# Minibinder substitutions against a YdhG-like domain

The target is a YdhG-like domain-containing protein from a Saprospiraceae bacterium, and the sequence used may be a single domain of it. The site spans several strands and loops, mixing aromatic and aliphatic side chains with lysines and arginines.

Target sequence: MNYELFLDGLHQNQQLLIEIINQQLLSFPEITRKMRYKIPFYDYKSWICYLNPVKPDKVEMCYFRGKQLSNVQGLLEDRGRKLVSGVMLEDPRNLPMEALLDIFAEAVILDEEVNKKKS

Starting binder, 79 residues: MSEEELEALNEVYVEFAKKVLRALLEKEGVSEEQIIMLIEVHENSIRETIYGYSENALEQILRLAEEIVREYLEEKREQ

A model of the two together, with the target as the first chain:
């Protein structure tokens, strides 16, 4: 499933949320998007995060190493998961974008550190 | 069946689907960390599949789990 077809199947609020986040993340030239398991994943050296639609109209921005992130912004919730933590995105007109991008930057730094140790 | 009873049954199927996915990934030698990650990535998709199929849920569980495993192995092969 390609990204455009994925978006077409979503609630309008979800479409707006995902497009805003997608544009911000892809402004970083070393970040790539790949559709996996019918949702958009964002990669640096390995998987950083994915955007998961939550019915009826929300999107969770999920981080694979979320439990290893500082959570100084207080936005990440694990919701009983062992590895993943995410931020529930609800209103495209009221996103805490600076905080969201700070979390993303921390995740990229962690990904680089983890992949240096593997090499 | 009441709405509450149907939801409880569907949650049992969701947990069973997670066990099926785990078993298939274990058979392929996938690490525990990766298994947990794949289950957590797919929980919403699993839930939507179960809630969308009142009959044949077990067949749909197996089909979904096999598809997830196949996609993982294809991704790993491309790396």
């Amino acid at each position: 499933m390609n990204y455009e077809l994925f978006l077409d199947g979503l609630h309008q609020n979800q479409q707006l949320l995902i497009e805003i986040i997608n544009q911000q993340l892809l402004s970083f030239p070393e970040i790539t998007r790949k559709m996996r398991y019918k949702i958009p994943f964002y990669d640096y050296k390995s998987w950083i995060c994915y955007l998961n639609p939550v019915k009826p109209d929300k999107v969770e921005m999920c981080y694979f190493r979320g439990k290893q992130l500082s959570n100084v912004q207080g936005l990440l919730e694990d919701r009983g998961r062992k590895l993943v933590s995410g931020v529930m995105l609800e209103d495209p007109r009221n996103l805490p974008m600076e905080a969201l991008l700070d979390i993303f930057a921390e995740a990229v730094i962690l990904d680089e550190e983890v992949n240096k140790k593997k090499s | 069946m009441s709405e509450e009873e149907l939801e409880a049954l569907n949650e049992v199927y969701v947990e069973f689907a997670k066990k099926v996915l785990r078993a298939l990934l274990e058979k392929e030698g996938v690490s525990e960390e990766q298994i947990i990650m794949l289950i957590e990535v797919h929980e919403n998709s699993i839930r939507e599949t179960i809630y969308g199929y009142s009959e044949n849920a077990l067949e749909q569980i197996l089909r979904l789990a096999e598809e997830i495993v196949r996609e993982y192995l294809e991704e790993k092969r491309e790396q």

The starting binder engages mainly through helix 2, which meets the target's aromatics Y37, W47, Y50 and F64, its R81–V84 loop, and its P53 and K55. Helix 3 reaches target K34, R36 and Y37.

All structures and binding outcomes here come from computation, not experiment. Each round modifies the best design so far, called the reference, and is compared with it. Substitutions always refer to the binder.

## Round 1: K19A+M37L+G52A

K19A+M37L+G52A greatly improves predicted binding and becomes the reference. On helix 2, binder M37 lies against target W47 and F64, whereas leucine meets F64 and L83. Binder positions 19 and 52 make no lasting target contact before or after, though alanine may steady helix 2 better than glycine. The gain cannot be assigned to any one substitution.

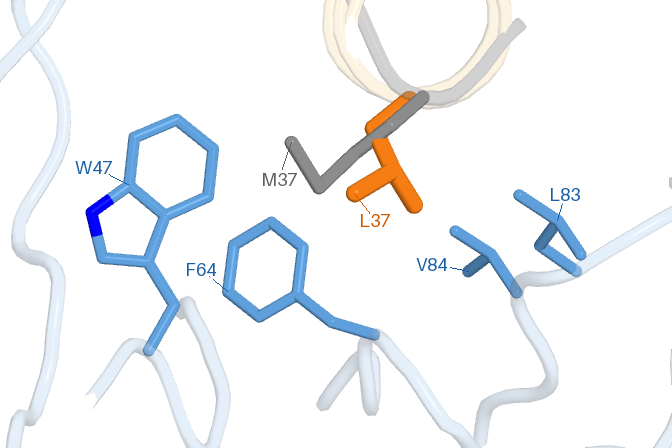
M37L with target W47, F64, L83 and V84, showing the old side chain in gray, the new one in orange and target residues in blue. In every panel, a dashed line is a polar contact in that particular model; some don't hold up in repeat predictions, and the text doesn't count them.

## Round 2: H42N+E67P

H42N+E67P is superior by the score, and both substitutions are carried forward. Binder H42 rests against target Y37, which the smaller asparagine only grazes. On helix 3, proline gives up E67's faint contact with target K38. These diminished contacts do not explain the improvement.

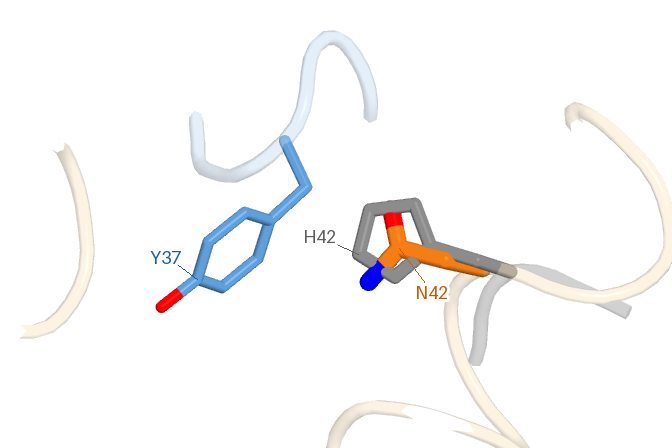
H42N beside target Y37.

## Round 3: E33M+L37T+E40V

With E33M+L37T+E40V, predicted binding is sharply reduced, and the reference stands. The variant cannot be placed reliably on the target. In the reference, binder E33 brushes target L83, and binder L37 supplies hydrophobic packing. Binder E40 lies against target R81 and V84 and hydrogen-bonds to the backbone of K82, L83 and V84. A valine side chain cannot form those bonds, one plausible cause among these changes.

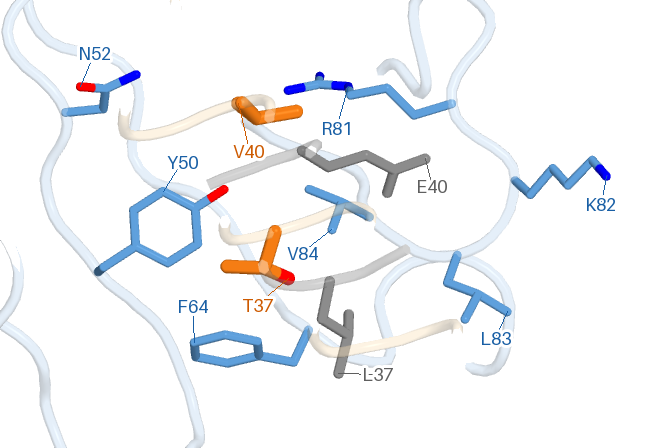
E40V and L37T with target F64 and the R81–V84 loop.

## Round 4: L37F

L37F is expected to reduce affinity and is dropped. The ring keeps target F64, loses L83, and reaches F41, W47, Y50 and V84. Elsewhere, binder E33 settles against target L83, binder V41 exchanges target F64 for a backbone hydrogen bond with N52, and binder E48 loses its bond to the target K55 backbone. The larger side chain may shift the helix, offsetting its wider packing.

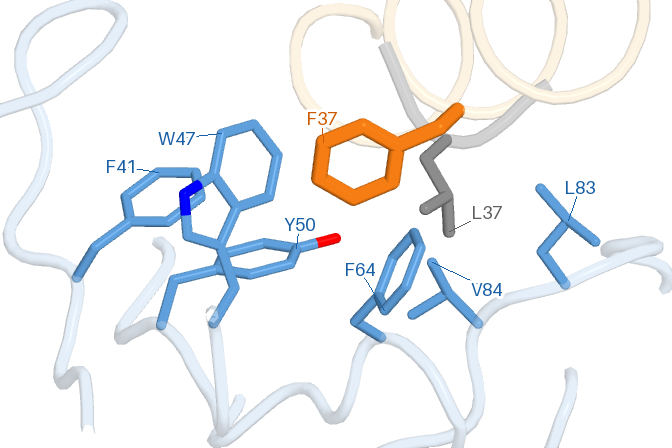
L37F among target F41, W47, Y50, F64, L83 and V84.

## Round 5: L38I+E40H+E78K

L38I+E40H+E78K is far inferior by the score and is not kept. No dependable bound arrangement emerges. In the reference, binder L38 leans on target Y37, while binder E78 has no persistent partner. Loss of E40's hydrogen bonds to the target loop is again a reasonable suspect, although it is not isolated here.

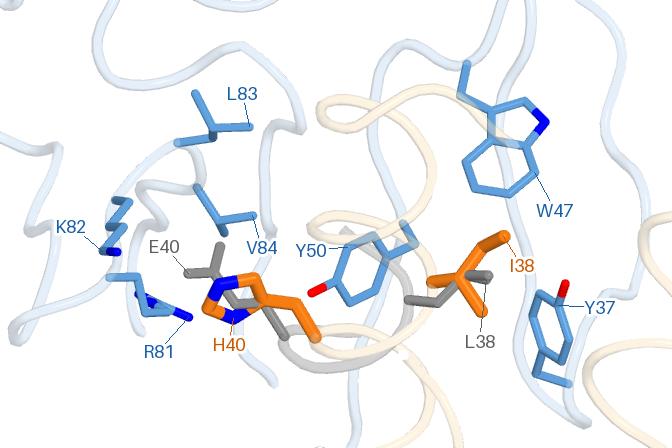
E40H and L38I with target Y37, W47, Y50 and the R81–V84 loop.

## Round 6: E33L

The E33L variant is expected to be a weaker binder, so glutamate stays. Leucine turns a glancing contact with target L83 into hydrophobic packing. That looks chemically favorable, and the contacts leave the decline unexplained.

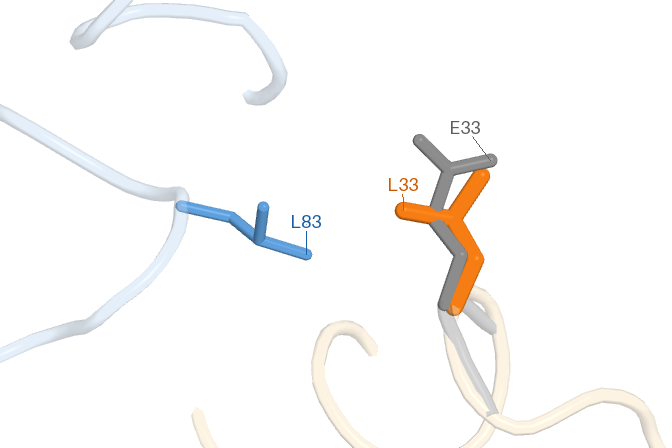
E33L next to target L83.

## Round 7: E40V+N42V

E40V+N42V greatly reduces predicted binding and is discarded. Its position on the target is uncertain. Binder N42 has only a marginal contact with target Y37 to lose, whereas E40 holds the backbone of the target loop. Both valines are also β-branched, which could make helix 2 less stable.

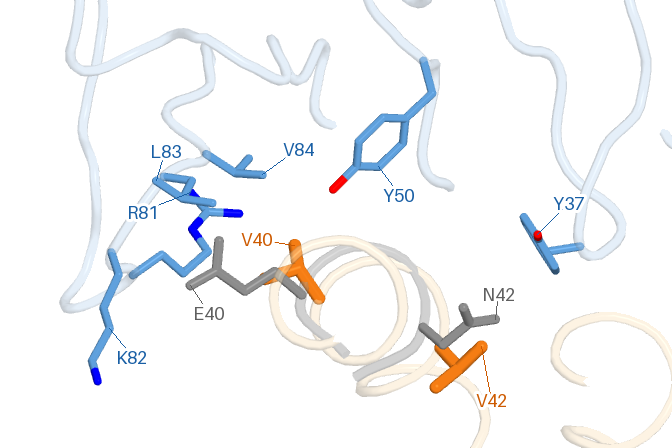
E40V and N42V, overlaid on the reference pose, with target Y37, Y50 and the R81–V84 loop.

## Round 8: L37I+L38F

A much weaker binder is expected from L37I+L38F, and both leucines remain. They normally cover target F64 and L83 (binder L37) and target Y37 (binder L38), but the variant yields no trustworthy complex. Since both replacements are hydrophobic, shape probably matters at one or both positions.

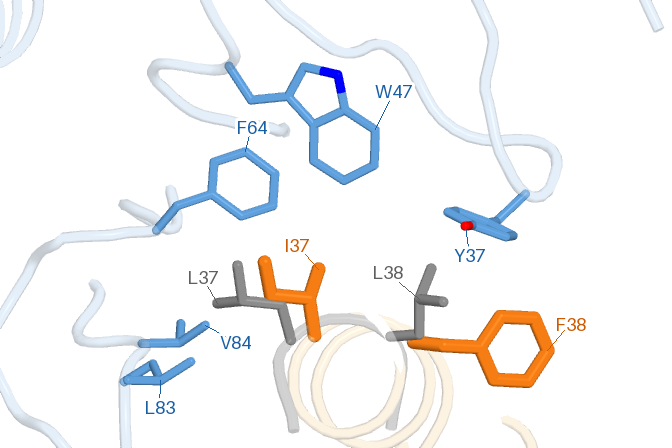
L37I and L38F with target Y37, W47, F64, L83 and V84.

## Round 9: V41L

V41L is inferior by the score and is not adopted. Binder V41 sits among target F41, Y50 and F64. Leucine keeps the first two but trades F64 for target Y37, suggesting that the shorter valine fits this aromatic cluster better.

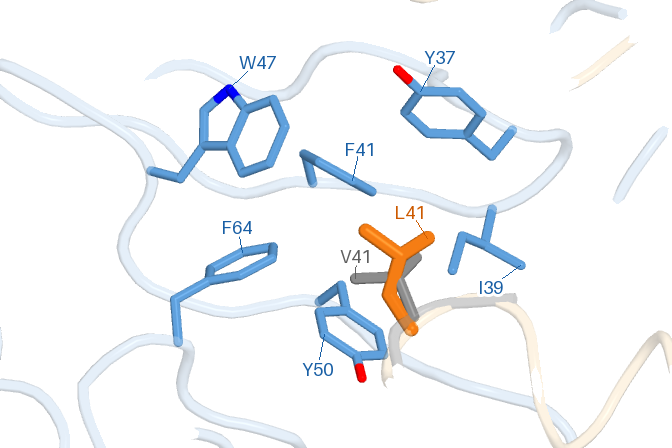
V41L among target Y37, F41, Y50 and F64.

## Round 10: Q34T+E40D

Q34T+E40D is expected to reduce affinity substantially, leaving the reference as it is. Threonine loses binder Q34's contact with target W47. Aspartate still lies against target R81 and V84 but makes none of the backbone hydrogen bonds, presumably because it is one methylene too short. Binder V41 gains target Y37, and binder E48 loses its bond to target K55. Either substitution could contribute.

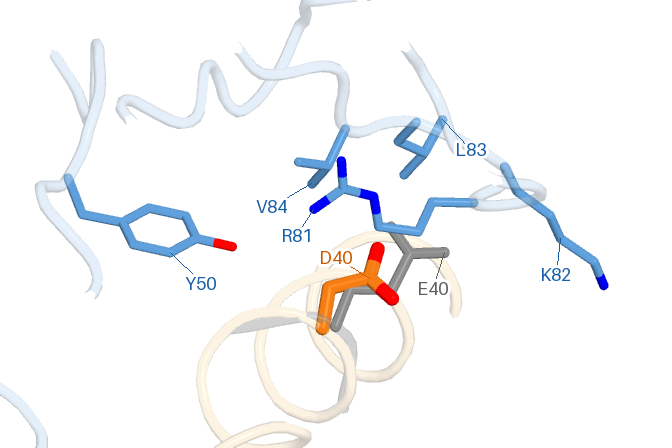
E40D with target Y50 and the R81–V84 loop.

## Round 11: S45Q

S45Q is expected to enhance affinity and joins the reference. Serine at this helix 2 position has no regular contact with the target, while glutamine just reaches target Y37 and K38. Its length or its greater helix propensity may help, but such light contacts offer only a partial explanation.

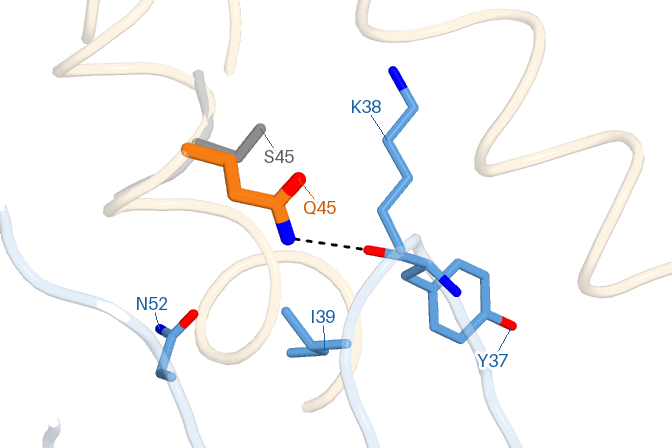
S45Q near target Y37, K38, I39 and N52.

## Round 12: E40R

E40R is far inferior by the score, and glutamate is retained. The variant has no reliably modelled binding mode. Arginine replaces a hydrogen-bond acceptor with a long, positive donor beside target R81 and K82, so lost bonds and charge repulsion are both plausible. This single substitution shows that changing binder position 40 alone can upset the predicted complex.

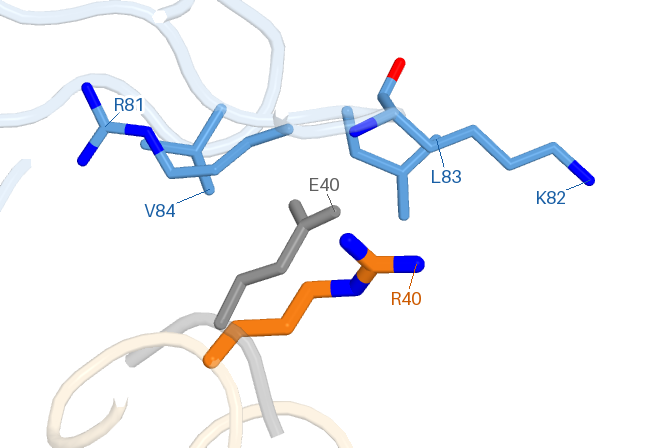
E40R with target R81, K82, L83 and V84.

## Round 13: E48R

E48R reduces predicted binding and is set aside. Arginine still lies along target K55 but lacks glutamate's hydrogen bond to its backbone, and it brings like charges together. New packing of binder Q34 on target W47 and of binder N44 on target N52 apparently does not compensate.

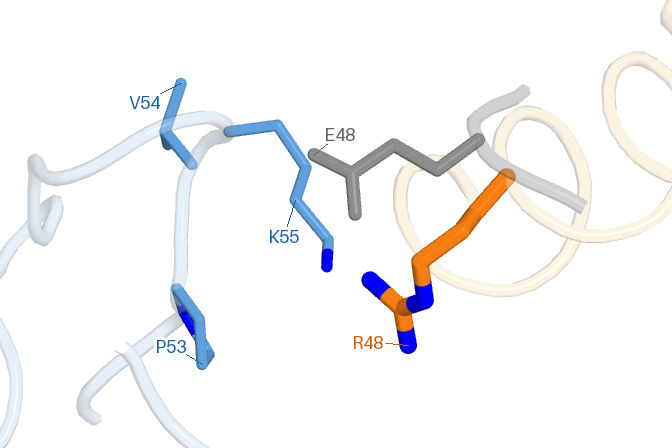
E48R beside target P53, V54 and K55.

## Round 14: I68T+E71L

The I68T+E71L variant is expected to be a far weaker binder and is not carried forward. On helix 3, threonine preserves I68's contact with target Y37. Binder E71 lies against target R36 and Y37 and hydrogen-bonds to the Y37 backbone, whereas leucine merely skims that tyrosine. Binder E75 also loses its salt bridge to target K34. The contacts point toward E71L, though its effect is not separated from that of I68T.

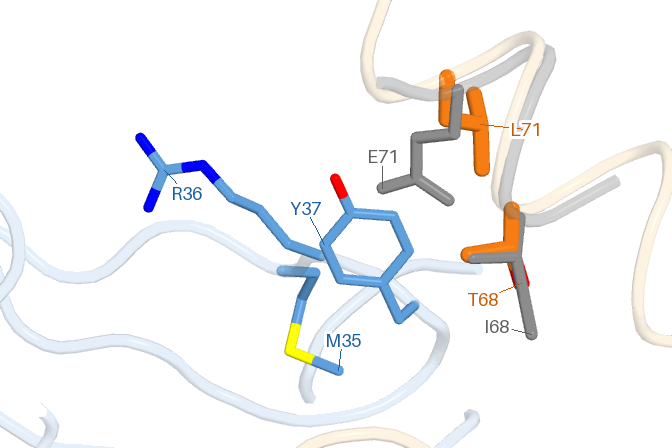
E71L and I68T with target M35, R36 and Y37.

## Round 15: L37Y

Predicted binding is greatly reduced by L37Y, so leucine stays. Tyrosine retains target F64 and L83, adds V84 and hydrogen-bonds to the F64 backbone, while binder V41 picks up target Y37. These gains do not account for the result. As with phenylalanine, the ring may be too bulky, and burying a hydroxyl could add a further cost.

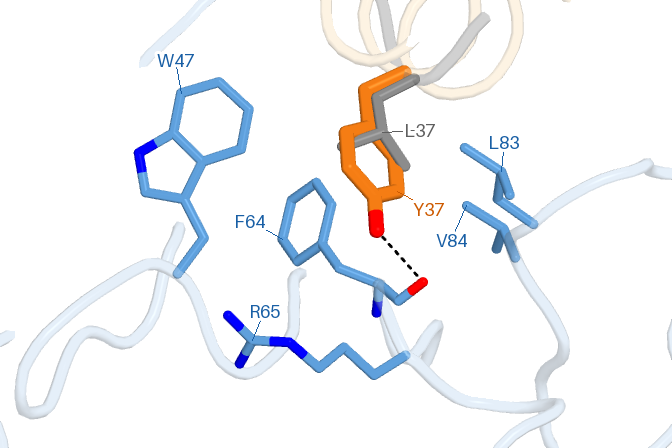
L37Y with target W47, F64, R65, L83 and V84.

## Round 16: L38V+Q45F+E48M

By the score, L38V+Q45F+E48M is far inferior, and the reference holds. Its placement is too uncertain to assign contacts. Valine shortens a side chain resting on target Y37, phenylalanine adds bulk near target Y37 and K38, and methionine removes the carboxylate that bonds to target K55. Any of these might be responsible.

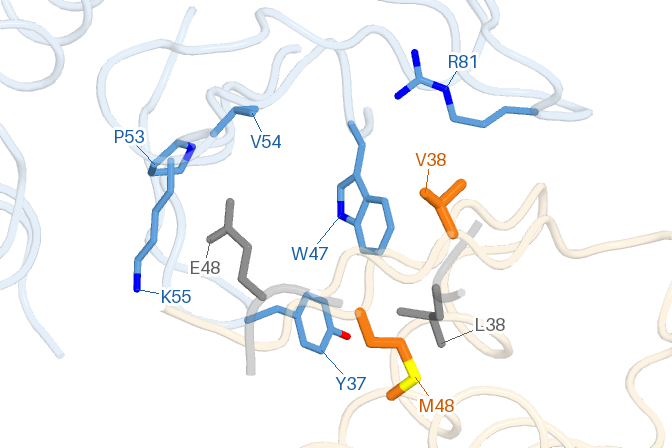
E48M and L38V, superimposed on the reference pose, with target Y37, W47, P53 and K55.

## Round 17: E75A

E75A is expected to reduce affinity and is not kept. On helix 3, binder E75 forms salt bridges with target K34 and R36, neither of which alanine engages. Binder E40 also loses its packing against target V84, while binder V41 gains target Y37. The missing charge pairs are the simplest explanation.

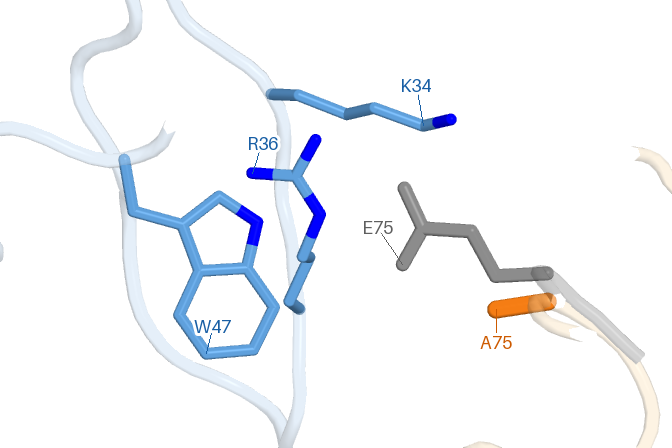
E75A with target K34, R36 and W47.

## Round 18: N44F

N44F strongly reduces predicted binding, and asparagine remains. Binder N44 hydrogen-bonds to the backbone of target P53, whereas phenylalanine only rests against target N52 and P53. Binder E48 swaps its backbone bond with target K55 for a salt bridge, and binder Q45 presses closer to target K38. The backbone hydrogen bonds appear to be worth more than their replacements.

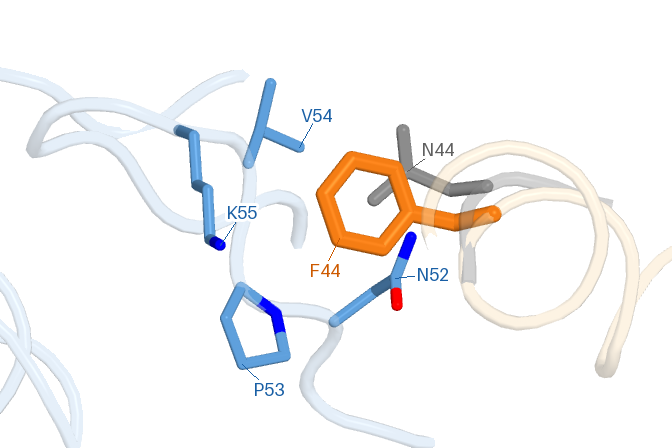
N44F beside target N52, P53, V54 and K55.

## The final design

The best design is the reference from round 11, carrying K19A+M37L+H42N+S45Q+G52A+E67P. Its predicted binding is greatly improved over the start, and its interface is modelled with confidence.

Final sequence: MSEEELEALNEVYVEFAKAVLRALLEKEGVSEEQIILLIEVNENQIRETIYAYSENALEQILRLAEPIVREYLEEKREQ

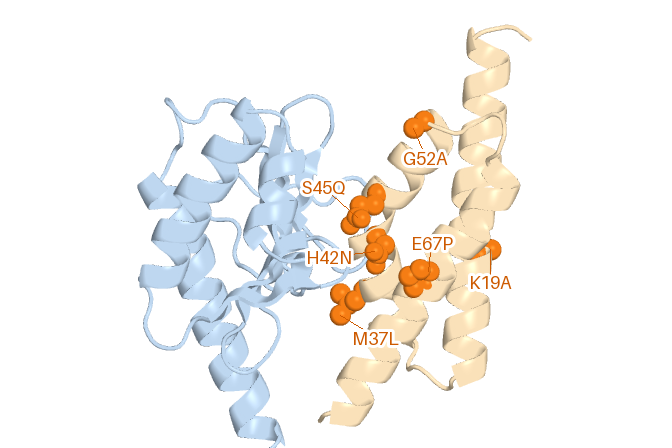
The whole final complex, with the target in pale blue, the binder in pale orange and side chains that differ from the start as orange spheres.

## What this target wants from a binder

The predictions favor polar side chains that reach the target's backbone. Foremost is binder E40, bonded to target K82, L83 and V84: every variant replacing it fares far worse, although only arginine is tested alone. Binder N44, E48 and E71 similarly engage the backbone at target P53, K55 and Y37, respectively, and binder E75 pairs with target K34 and R36. Glutamate at binder position 48 or 75 outperforms the arginine or alanine tried there, consistent with the site's positive charge.

Against the hydrophobic surface, the predictions favor modest aliphatic side chains: binder L37 on target F64 and L83, and binder V41 among target F41, Y50 and F64. Binder L38, I68 and N42 flank target Y37, though the evidence for each comes from combined substitutions. Nearby, glutamine is preferred to serine at binder position 45.

The changes to avoid in the binder are aromatic rings at positions 37 and 44, leucine at 33 and 41, and removal of the backbone-bonding groups. Extra hydrophobic contact often accompanies weaker predicted binding here, so it is a poor guide on its own.